Client: The target is a secretion system C-terminal sorting domain-containing protein from unclassified Bacteroidota.

Target sequence: MIVHPNPASSMLFVKLPGGLNALEIRITDIMGKHIQTISPQAAFSELSFPIQLENGLYFIEALNKTSILARQKIMIVK

Starting nanobody: DVQLVESGGGLVQPGGSLRLSCAASGDTFGIDFMGWYRQAPGKQRELVATIIRGGGTYYADSVKGRFTISRDNAKNTVYLQMNSLRPEDTAVYYCNADKQVSDTGVKEYWGQGTLVTVSS

Modelled complex:
Amino acid sequence: MIVHPNPASSMLFVKLPGGLNALEIRITDIMGKHIQTISPQAAFSELSFPIQLENGLYFIEALNKTSILARQKIMIVK
Amino acid sequence: DVQLVESGGGLVQPGGSLRLSCAASGDTFGIDFMGWYRQAPGKQRELVATIIRGGGTYYADSVKGRFTISRDNAKNTVYLQMNSLRPEDTAVYYCNADKQVSDTGVKEYWGQGTLVTVSS
């Protein structure tokens, strides 16, 4: 999955590999604690959304109904 | 197609210091995160510290104030300065790097591990 900017501050853009569509984006801390979920009304392959997170390291995940499609690190530096 | 080579592990007394190095070679374009994980016997591997190419850093709570991560982007090398070492820091330390592979995703690379033993 493409995620930028990284490091990020106020906005994220995500793009899934061709042919994949997600229903939601989930952001967790490095221990897996839920921090933020973004659930548009329709499946997407690309999405831009605002964030308001403390400085630190997080995981960002793209999910469909049944599985995690992608998971990777993001760094927040305000 | 990326190789990570670690160095600097060894045996030290409690309160001592070590400096780990990890050099990336091969197809290093697109490496963003470089960092260190550790695994003690019978435990899960845990993230110790990481640094992104832009300079943002993260440290596990257990090492904050004692460990310092730094990076030389020209050499594709990451360093971990470990001060005030404790027996609990005894582990195999693994270098880790994330590479953005075109628009398909992120590929992780791992070093062979270097043993750090903190014992009186």

Consultant: The structures and effects discussed here are a model's predictions, plausible but not verified by measurement.

Client: Numbering sequentially along each chain, what do p.Thr104Ile, p.Gly105Asn and p.Val106Ile do in the nanobody's CDR3?

Consultant: Together they are predicted to be highly damaging. Ile104 gains packing on the target's Pro17, Leu69 and Ala70 and a backbone hydrogen bond to its Arg71, but Asn105 finds no stable partner, and residue 106 moves from target Gln72 to Phe59. CDR2 loses contacts too, suggesting that the whole binder shifts.

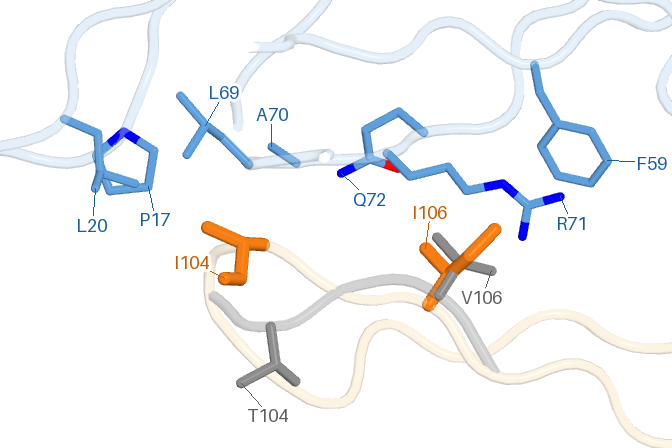
Mutations p.Thr104Ile and p.Val106Ile near target Pro17, Phe59 and Leu69, with the old binder overlaid on the new pose (old side chains gray, new orange, target blue). The close-ups each come from a single predicted structure, whose polar contacts are dashed; the text follows the consensus of the predictions, so the two can differ.

Client: What about p.Asn96Gln with p.Gln100Phe, also in CDR3?

Consultant: This pair is predicted to be severely damaging. The longer Gln96 hydrogen-bonds to target Lys73, but the binder's Glu108 loses its salt bridge to that lysine. Phe100 gives up glutamine's light contacts with target Met1, Ile2 and Gln72. Either mutation could be responsible.

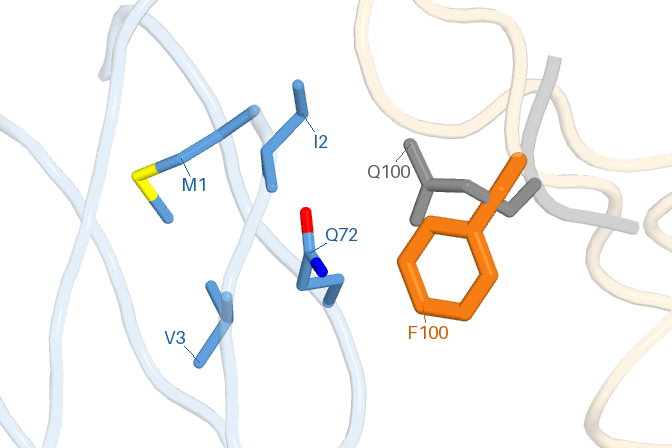
Mutation p.Gln100Phe with target Met1, Ile2 and Gln72.

Client: And p.Ile52Leu in CDR2?

Consultant: It is predicted to be damaging. Isoleucine rests against the target's Asn6, Pro7 and Met75, while leucine keeps only the last two. Moving the side chain's branch point seems to loosen the fit in this setting, despite a new hydrogen bond from binder Asn96 to target Lys73.

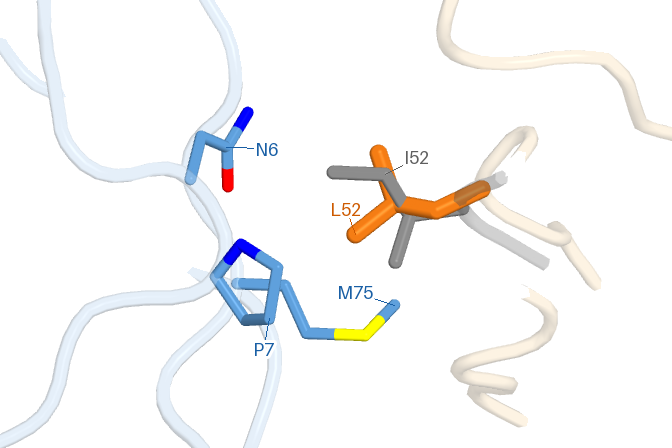
Mutation p.Ile52Leu with target Asn6, Pro7 and Met75.

Client: How does p.Phe33Ser in CDR1 fare alongside p.Gln100Glu?

Consultant: The variant is predicted to be very damaging, with no reliable binding arrangement. Phe33 covers the target's Asn6, Leu57, Lys73, Ile74 and Met75, a largely nonpolar surface that small, polar serine probably cannot fill. Glu100 also adds a charge, so the blame cannot be separated.

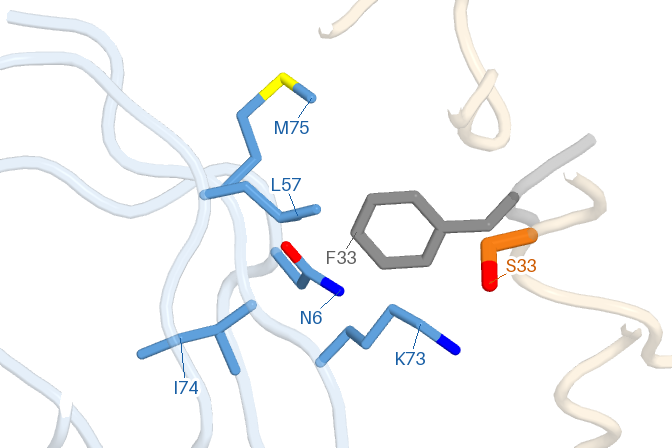
Mutation p.Phe33Ser with target Asn6, Leu57, Lys73, Ile74 and Met75.

Client: What happens with p.Tyr58Asn in CDR2 and p.Asn96Asp?

Consultant: These are predicted to be strongly damaging, and the binder's placement becomes uncertain. Asparagine lacks the ring that Tyr58 lays against target Ile30 and Leu57. Asp96 could in principle attract target Lys73, which Asn96 only brushes, but there is no dependable structure to show it.

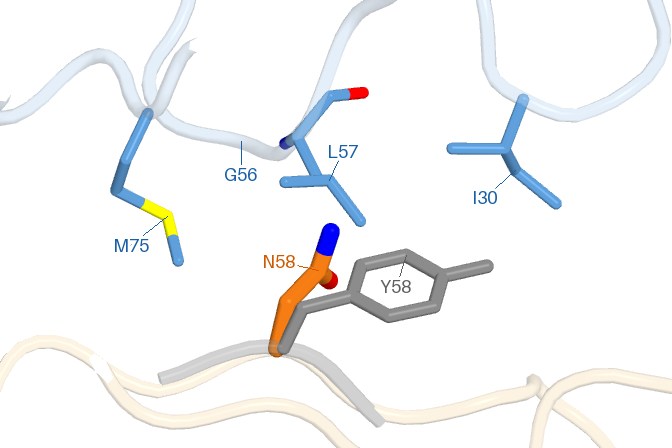
Mutation p.Tyr58Asn, overlaid on the reference pose, with target Ile30 and Leu57.

Client: And p.Tyr58Phe with p.Asp98Met in CDR3?

Consultant: The combination is predicted to be highly damaging, again without a trustworthy pose. Phe58 retains the ring and drops only the hydroxyl, whereas uncharged Met98 cannot replace aspartate's salt bridge to target Lys73. That bridge is the likelier cause, although neither mutation is seen alone.

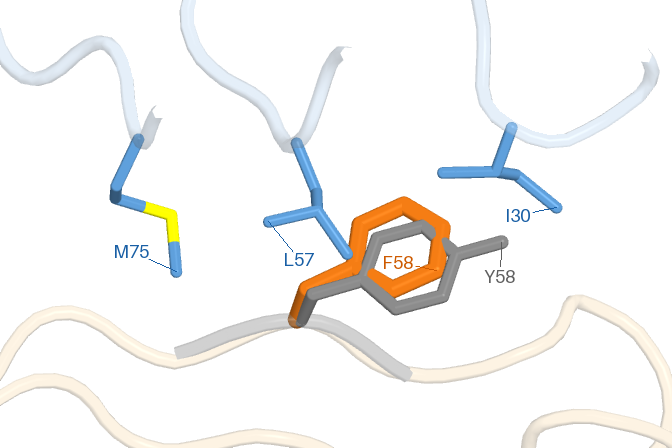
Mutation p.Tyr58Phe, overlaid on the reference pose, with target Ile30, Leu57 and Met75.

Client: Suppose p.Ile52Leu comes with p.Thr104Val and p.Gly105Leu?

Consultant: This set is predicted to be tolerated, about level with the reference, which remains the starting design. Leu52 again misses target Asn6, and Leu105 makes only glancing contacts. However, Val104 packs against target Lys15, Leu16 and Pro17 and forms a backbone hydrogen bond with Met1, while binder Asp103 gains a salt bridge to Lys15. These CDR3 gains may offset the cost of Leu52.

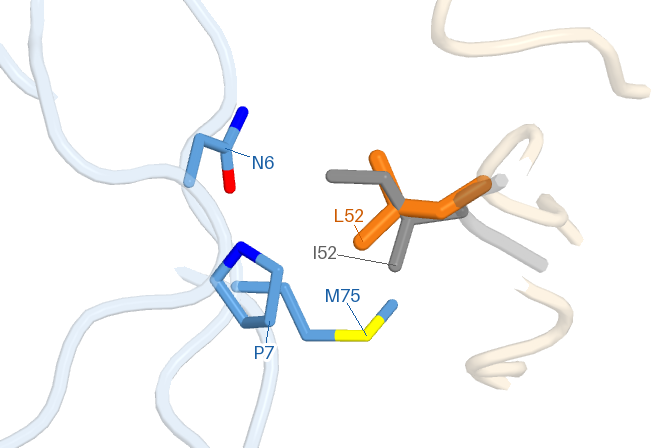
Mutation p.Ile52Leu with target Asn6, Pro7 and Met75.

Client: What does p.Ile52Thr do alone?

Consultant: It is predicted to be severely damaging, leaving no convincing complex. Threonine branches like isoleucine but is shorter and carries a hydroxyl. The target's Pro7 and Met75 apparently call for more hydrocarbon than it offers.

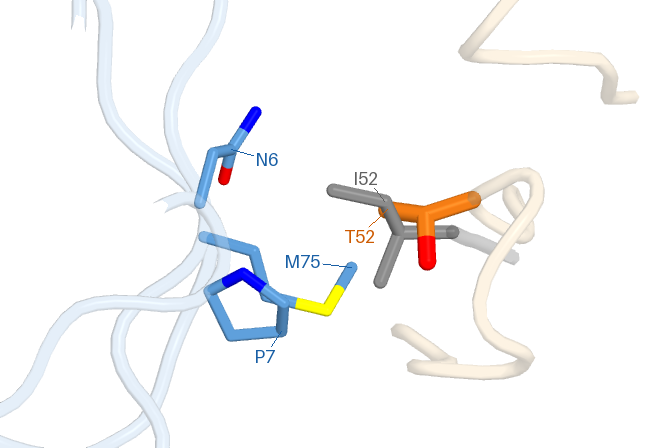
Mutation p.Ile52Thr with target Asn6, Pro7 and Met75.

Client: How about p.Ile52Val, p.Gly56Leu and p.Val106His?

Consultant: The three are predicted to be very damaging, and no pose is credible. Valine shortens the side chain facing target Pro7 and Met75. Leucine adds bulk where CDR2's Gly56 skims target Met75 and Val77, and histidine replaces the valine resting on target Gln72. Any of these could upset the fit.

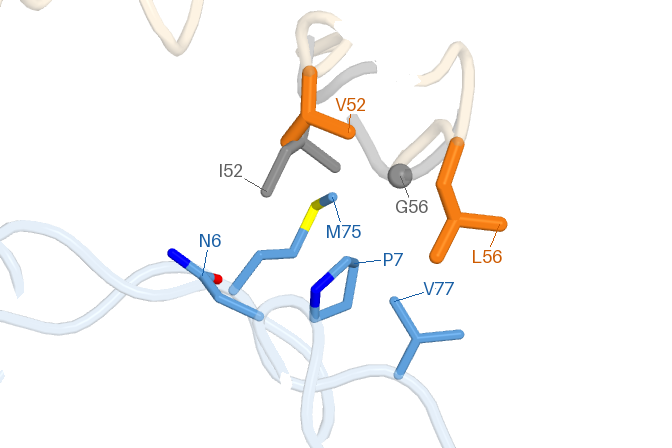
Mutations p.Ile52Val and p.Gly56Leu with target Asn6, Pro7, Met75 and Val77.

Client: What is the effect of p.Thr104Lys?

Consultant: It is predicted to be advantageous, and this variant becomes the reference. Like threonine, lysine only grazes target Met1 and Pro17, so its own contacts do not explain the gain. The benefit may be indirect: binder Gln100 now hydrogen-bonds to the target's Gln72 and Met1 backbone, and binder Tyr58 reaches target Met75.

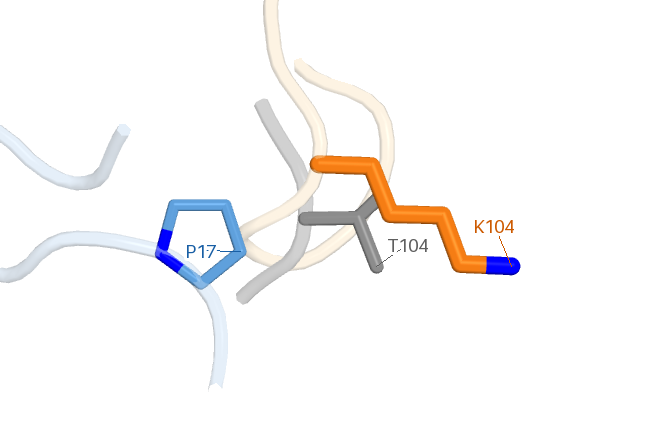
Mutation p.Thr104Lys beside target Pro17.

Client: From there, what about p.Lys104Leu with p.Gly105Tyr?

Consultant: The pair is predicted to be advantageous, and both carry into the new reference. Leu104 settles against the target's nonpolar Pro17 and Leu20 and makes a backbone hydrogen bond with its Met1. Tyr105 only brushes target Met1 and Leu69, so leucine looks the likelier contributor. The gain comes although binder Gln100 loses its bond to target Gln72.

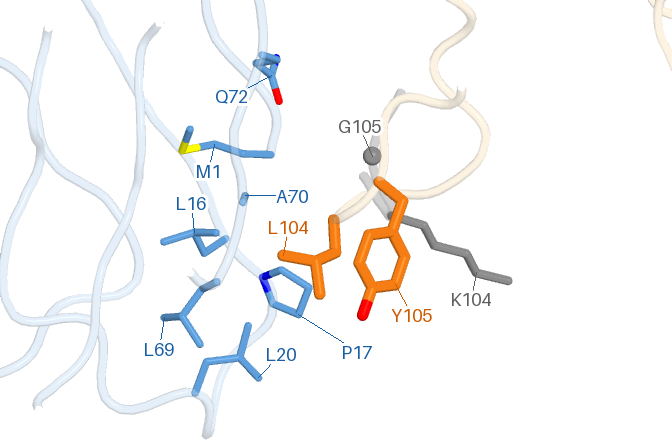
Mutations p.Lys104Leu and p.Gly105Tyr with target Met1, Pro17, Leu20 and Leu69.

Client: And p.Arg53Ser in CDR2, together with p.Leu104Thr and p.Tyr105Leu?

Consultant: That variant is predicted to be strongly damaging. Thr104 keeps target Pro17 but loses Leu20 and the backbone bond to Met1, and binder Gln100 also lets go of Met1. Leu105 has no lasting contact, nor does residue 53 before or after. A loosened CDR3 is the most plausible explanation.

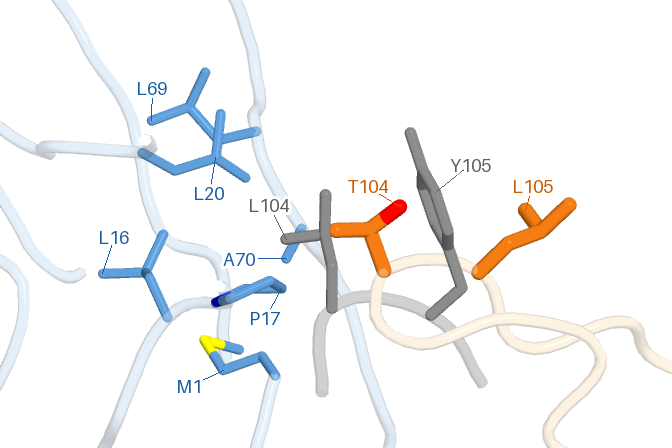
Mutations p.Leu104Thr and p.Tyr105Leu with target Met1, Pro17, Leu20 and Leu69.

Client: What does p.Phe33Leu do?

Consultant: Alone, it is predicted to be damaging. Leucine holds on to target Leu57 and Lys73 but does not reach Ile74 or Met75 as the larger ring does. Binder Tyr58 also slides from target Ile30 and Leu57 to Asn55 and Gly56. The lost coverage seems to go uncompensated here.

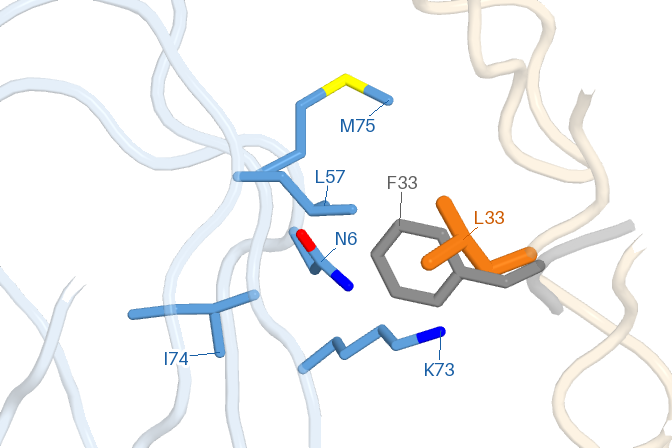
Mutation p.Phe33Leu with target Leu57, Lys73, Ile74 and Met75.

Client: What if p.Phe33Leu is combined with p.Ile52Leu and p.Gly56Ser?

Consultant: Together they are predicted to be advantageous, giving a new reference. Leu33 still covers only target Leu57 and Lys73, but Leu52 now contacts Asn6 as well as Pro7 and Met75, and Ser56 adds packing on Pro7. In the binder's framework, Tyr37 hydrogen-bonds to target Lys73 and Leu47 meets target Ile30 and Leu57. Each leucine is unfavorable alone, so the fit probably depends on the combination. Serine's own share is not isolated.

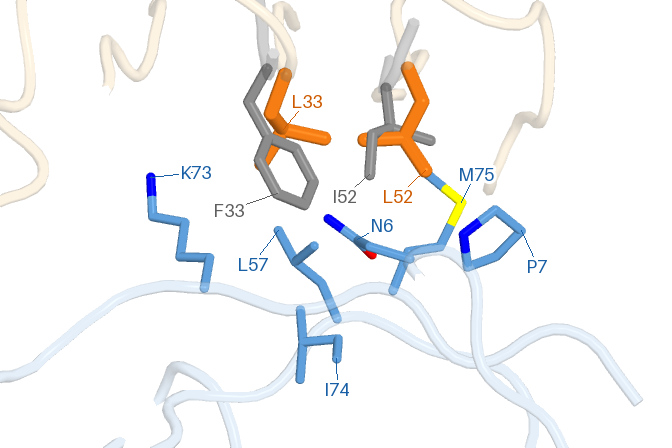
Mutations p.Phe33Leu and p.Ile52Leu with target Asn6, Pro7, Leu57, Lys73 and Met75.

Client: How does p.Leu104Gly compare with that reference?

Consultant: It is predicted to be highly damaging. The backbone bond from residue 104 to target Met1 survives, but its packing on Pro17 and Leu20 disappears, though binder Tyr105 moves onto Pro17. Binder Asp103 loses its backbone bond to Met1, and Tyr37 its bond to target Lys73. Glycine may both vacate the nonpolar patch and make the loop too flexible.

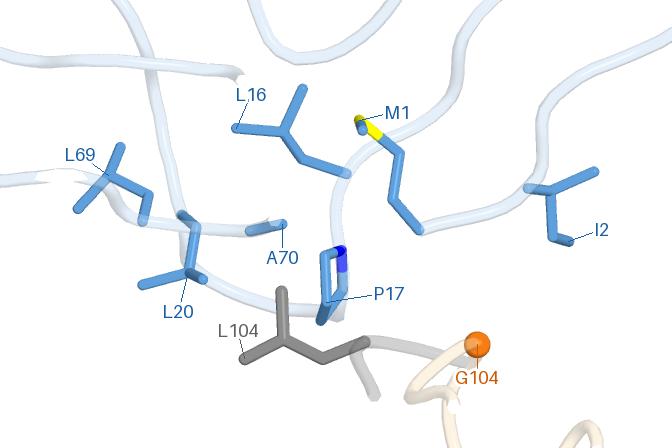
Mutation p.Leu104Gly with target Met1, Pro17 and Leu20.

Client: What about p.Leu52Trp with p.Ser56Leu?

Consultant: These two are predicted to be severely damaging. Trp52 keeps leucine's partners and adds a hydrogen bond to the target's Asn6 backbone, while Leu56 touches target Val77 as well as Pro7. Yet binder Leu33 and Thr50 both lose target Leu57. The added bulk may lever the binder away from that residue, outweighing the local gains.

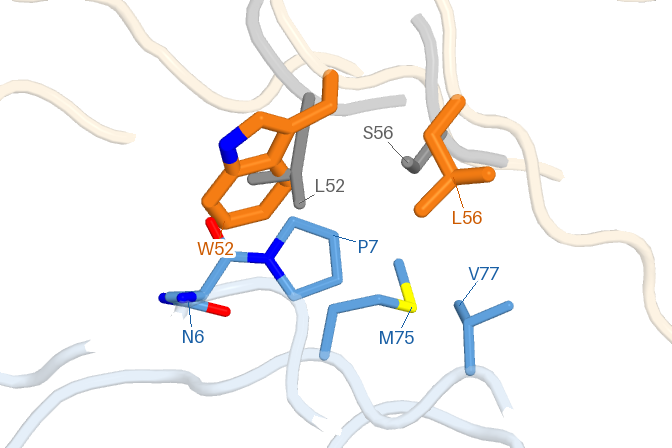
Mutations p.Leu52Trp and p.Ser56Leu with target Asn6, Pro7, Met75 and Val77.

Client: And p.Leu104Tyr?

Consultant: Tyrosine is predicted to be very damaging here. It preserves the backbone bond to target Met1 and the contact with Pro17, but misses Leu20, and binder Gln100 loses its bond to Met1. A long, flat ring seems to suit this patch less well than branched leucine.

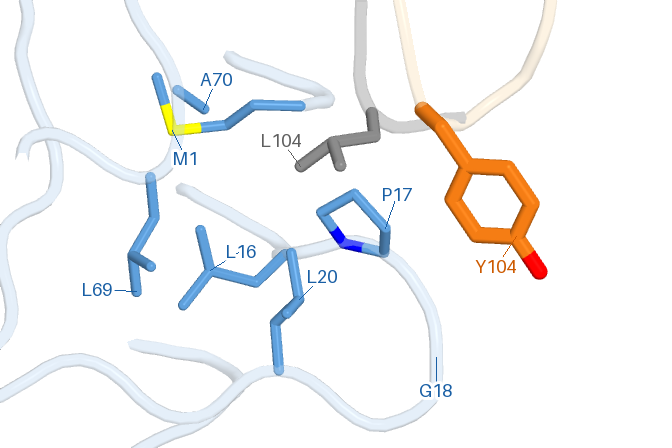
Mutation p.Leu104Tyr with target Met1, Pro17 and Leu20.

Client: What does p.Leu104Ala do?

Consultant: It is predicted to be damaging, though less so than glycine or tyrosine. Alanine retains target Pro17 and the Met1 backbone bond but falls short of Leu20, and binder Tyr37 loses its bond to target Lys73. Its methyl group probably preserves part of leucine's packing.

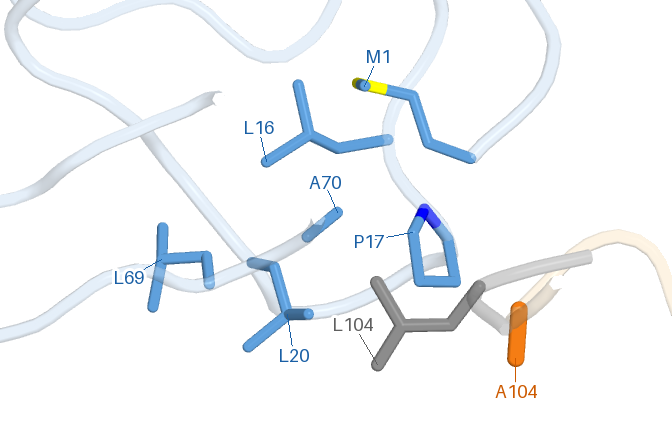
Mutation p.Leu104Ala with target Met1, Pro17 and Leu20.

Client: Which design is best overall?

Consultant: The one carrying p.Phe33Leu, p.Ile52Leu, p.Gly56Ser, p.Thr104Leu and p.Gly105Tyr relative to the start. It is predicted to be far better than the starting nanobody, with a confidently modelled interface.

Final sequence: DVQLVESGGGLVQPGGSLRLSCAASGDTFGIDLMGWYRQAPGKQRELVATILRGGSTYYADSVKGRFTISRDNAKNTVYLQMNSLRPEDTAVYYCNADKQVSDLYVKEYWGQGTLVTVSS

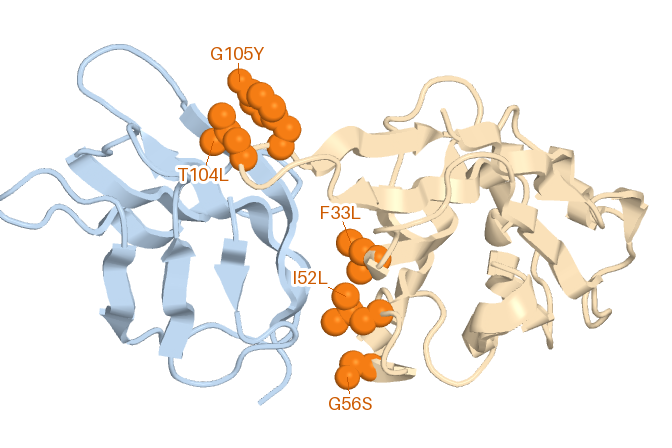
The whole final complex, with the target pale blue, the binder pale orange and the side chains that differ from the start as orange spheres.

Client: So what does this target want from a binder?

Consultant: The predictions favor polar partners around target Lys73: salt bridges from binder Asp98 and Glu108, and hydrogen bonds from Tyr37 and Asn96. Beside it, target Leu57 and Ile30 take nonpolar packing, supplied by binder Leu33, Leu47 and Thr50, while Tyr58 rests on target Asn55 and Gly56.

At target Asn6, Pro7 and Met75, they favor a medium-sized aliphatic residue at binder position 52 and a small one at 56. Leucines at 33 and 52 are favored as a set with Ser56, rather than singly.

In CDR3, they favor Leu104 against target Pro17 and Leu20, with Gln100, Asp103 and Leu104 hydrogen-bonding to the target's Met1 backbone and Val106 lying on its Gln72.

They argue against threonine at 52 and against replacing Leu104 with glycine, alanine or tyrosine. Less certainly, since these mutations come in groups, they discourage serine at 33, bulk at 52 and 56, and removing the charge at 98. An added contact is not expected to help if it displaces the rest of the interface.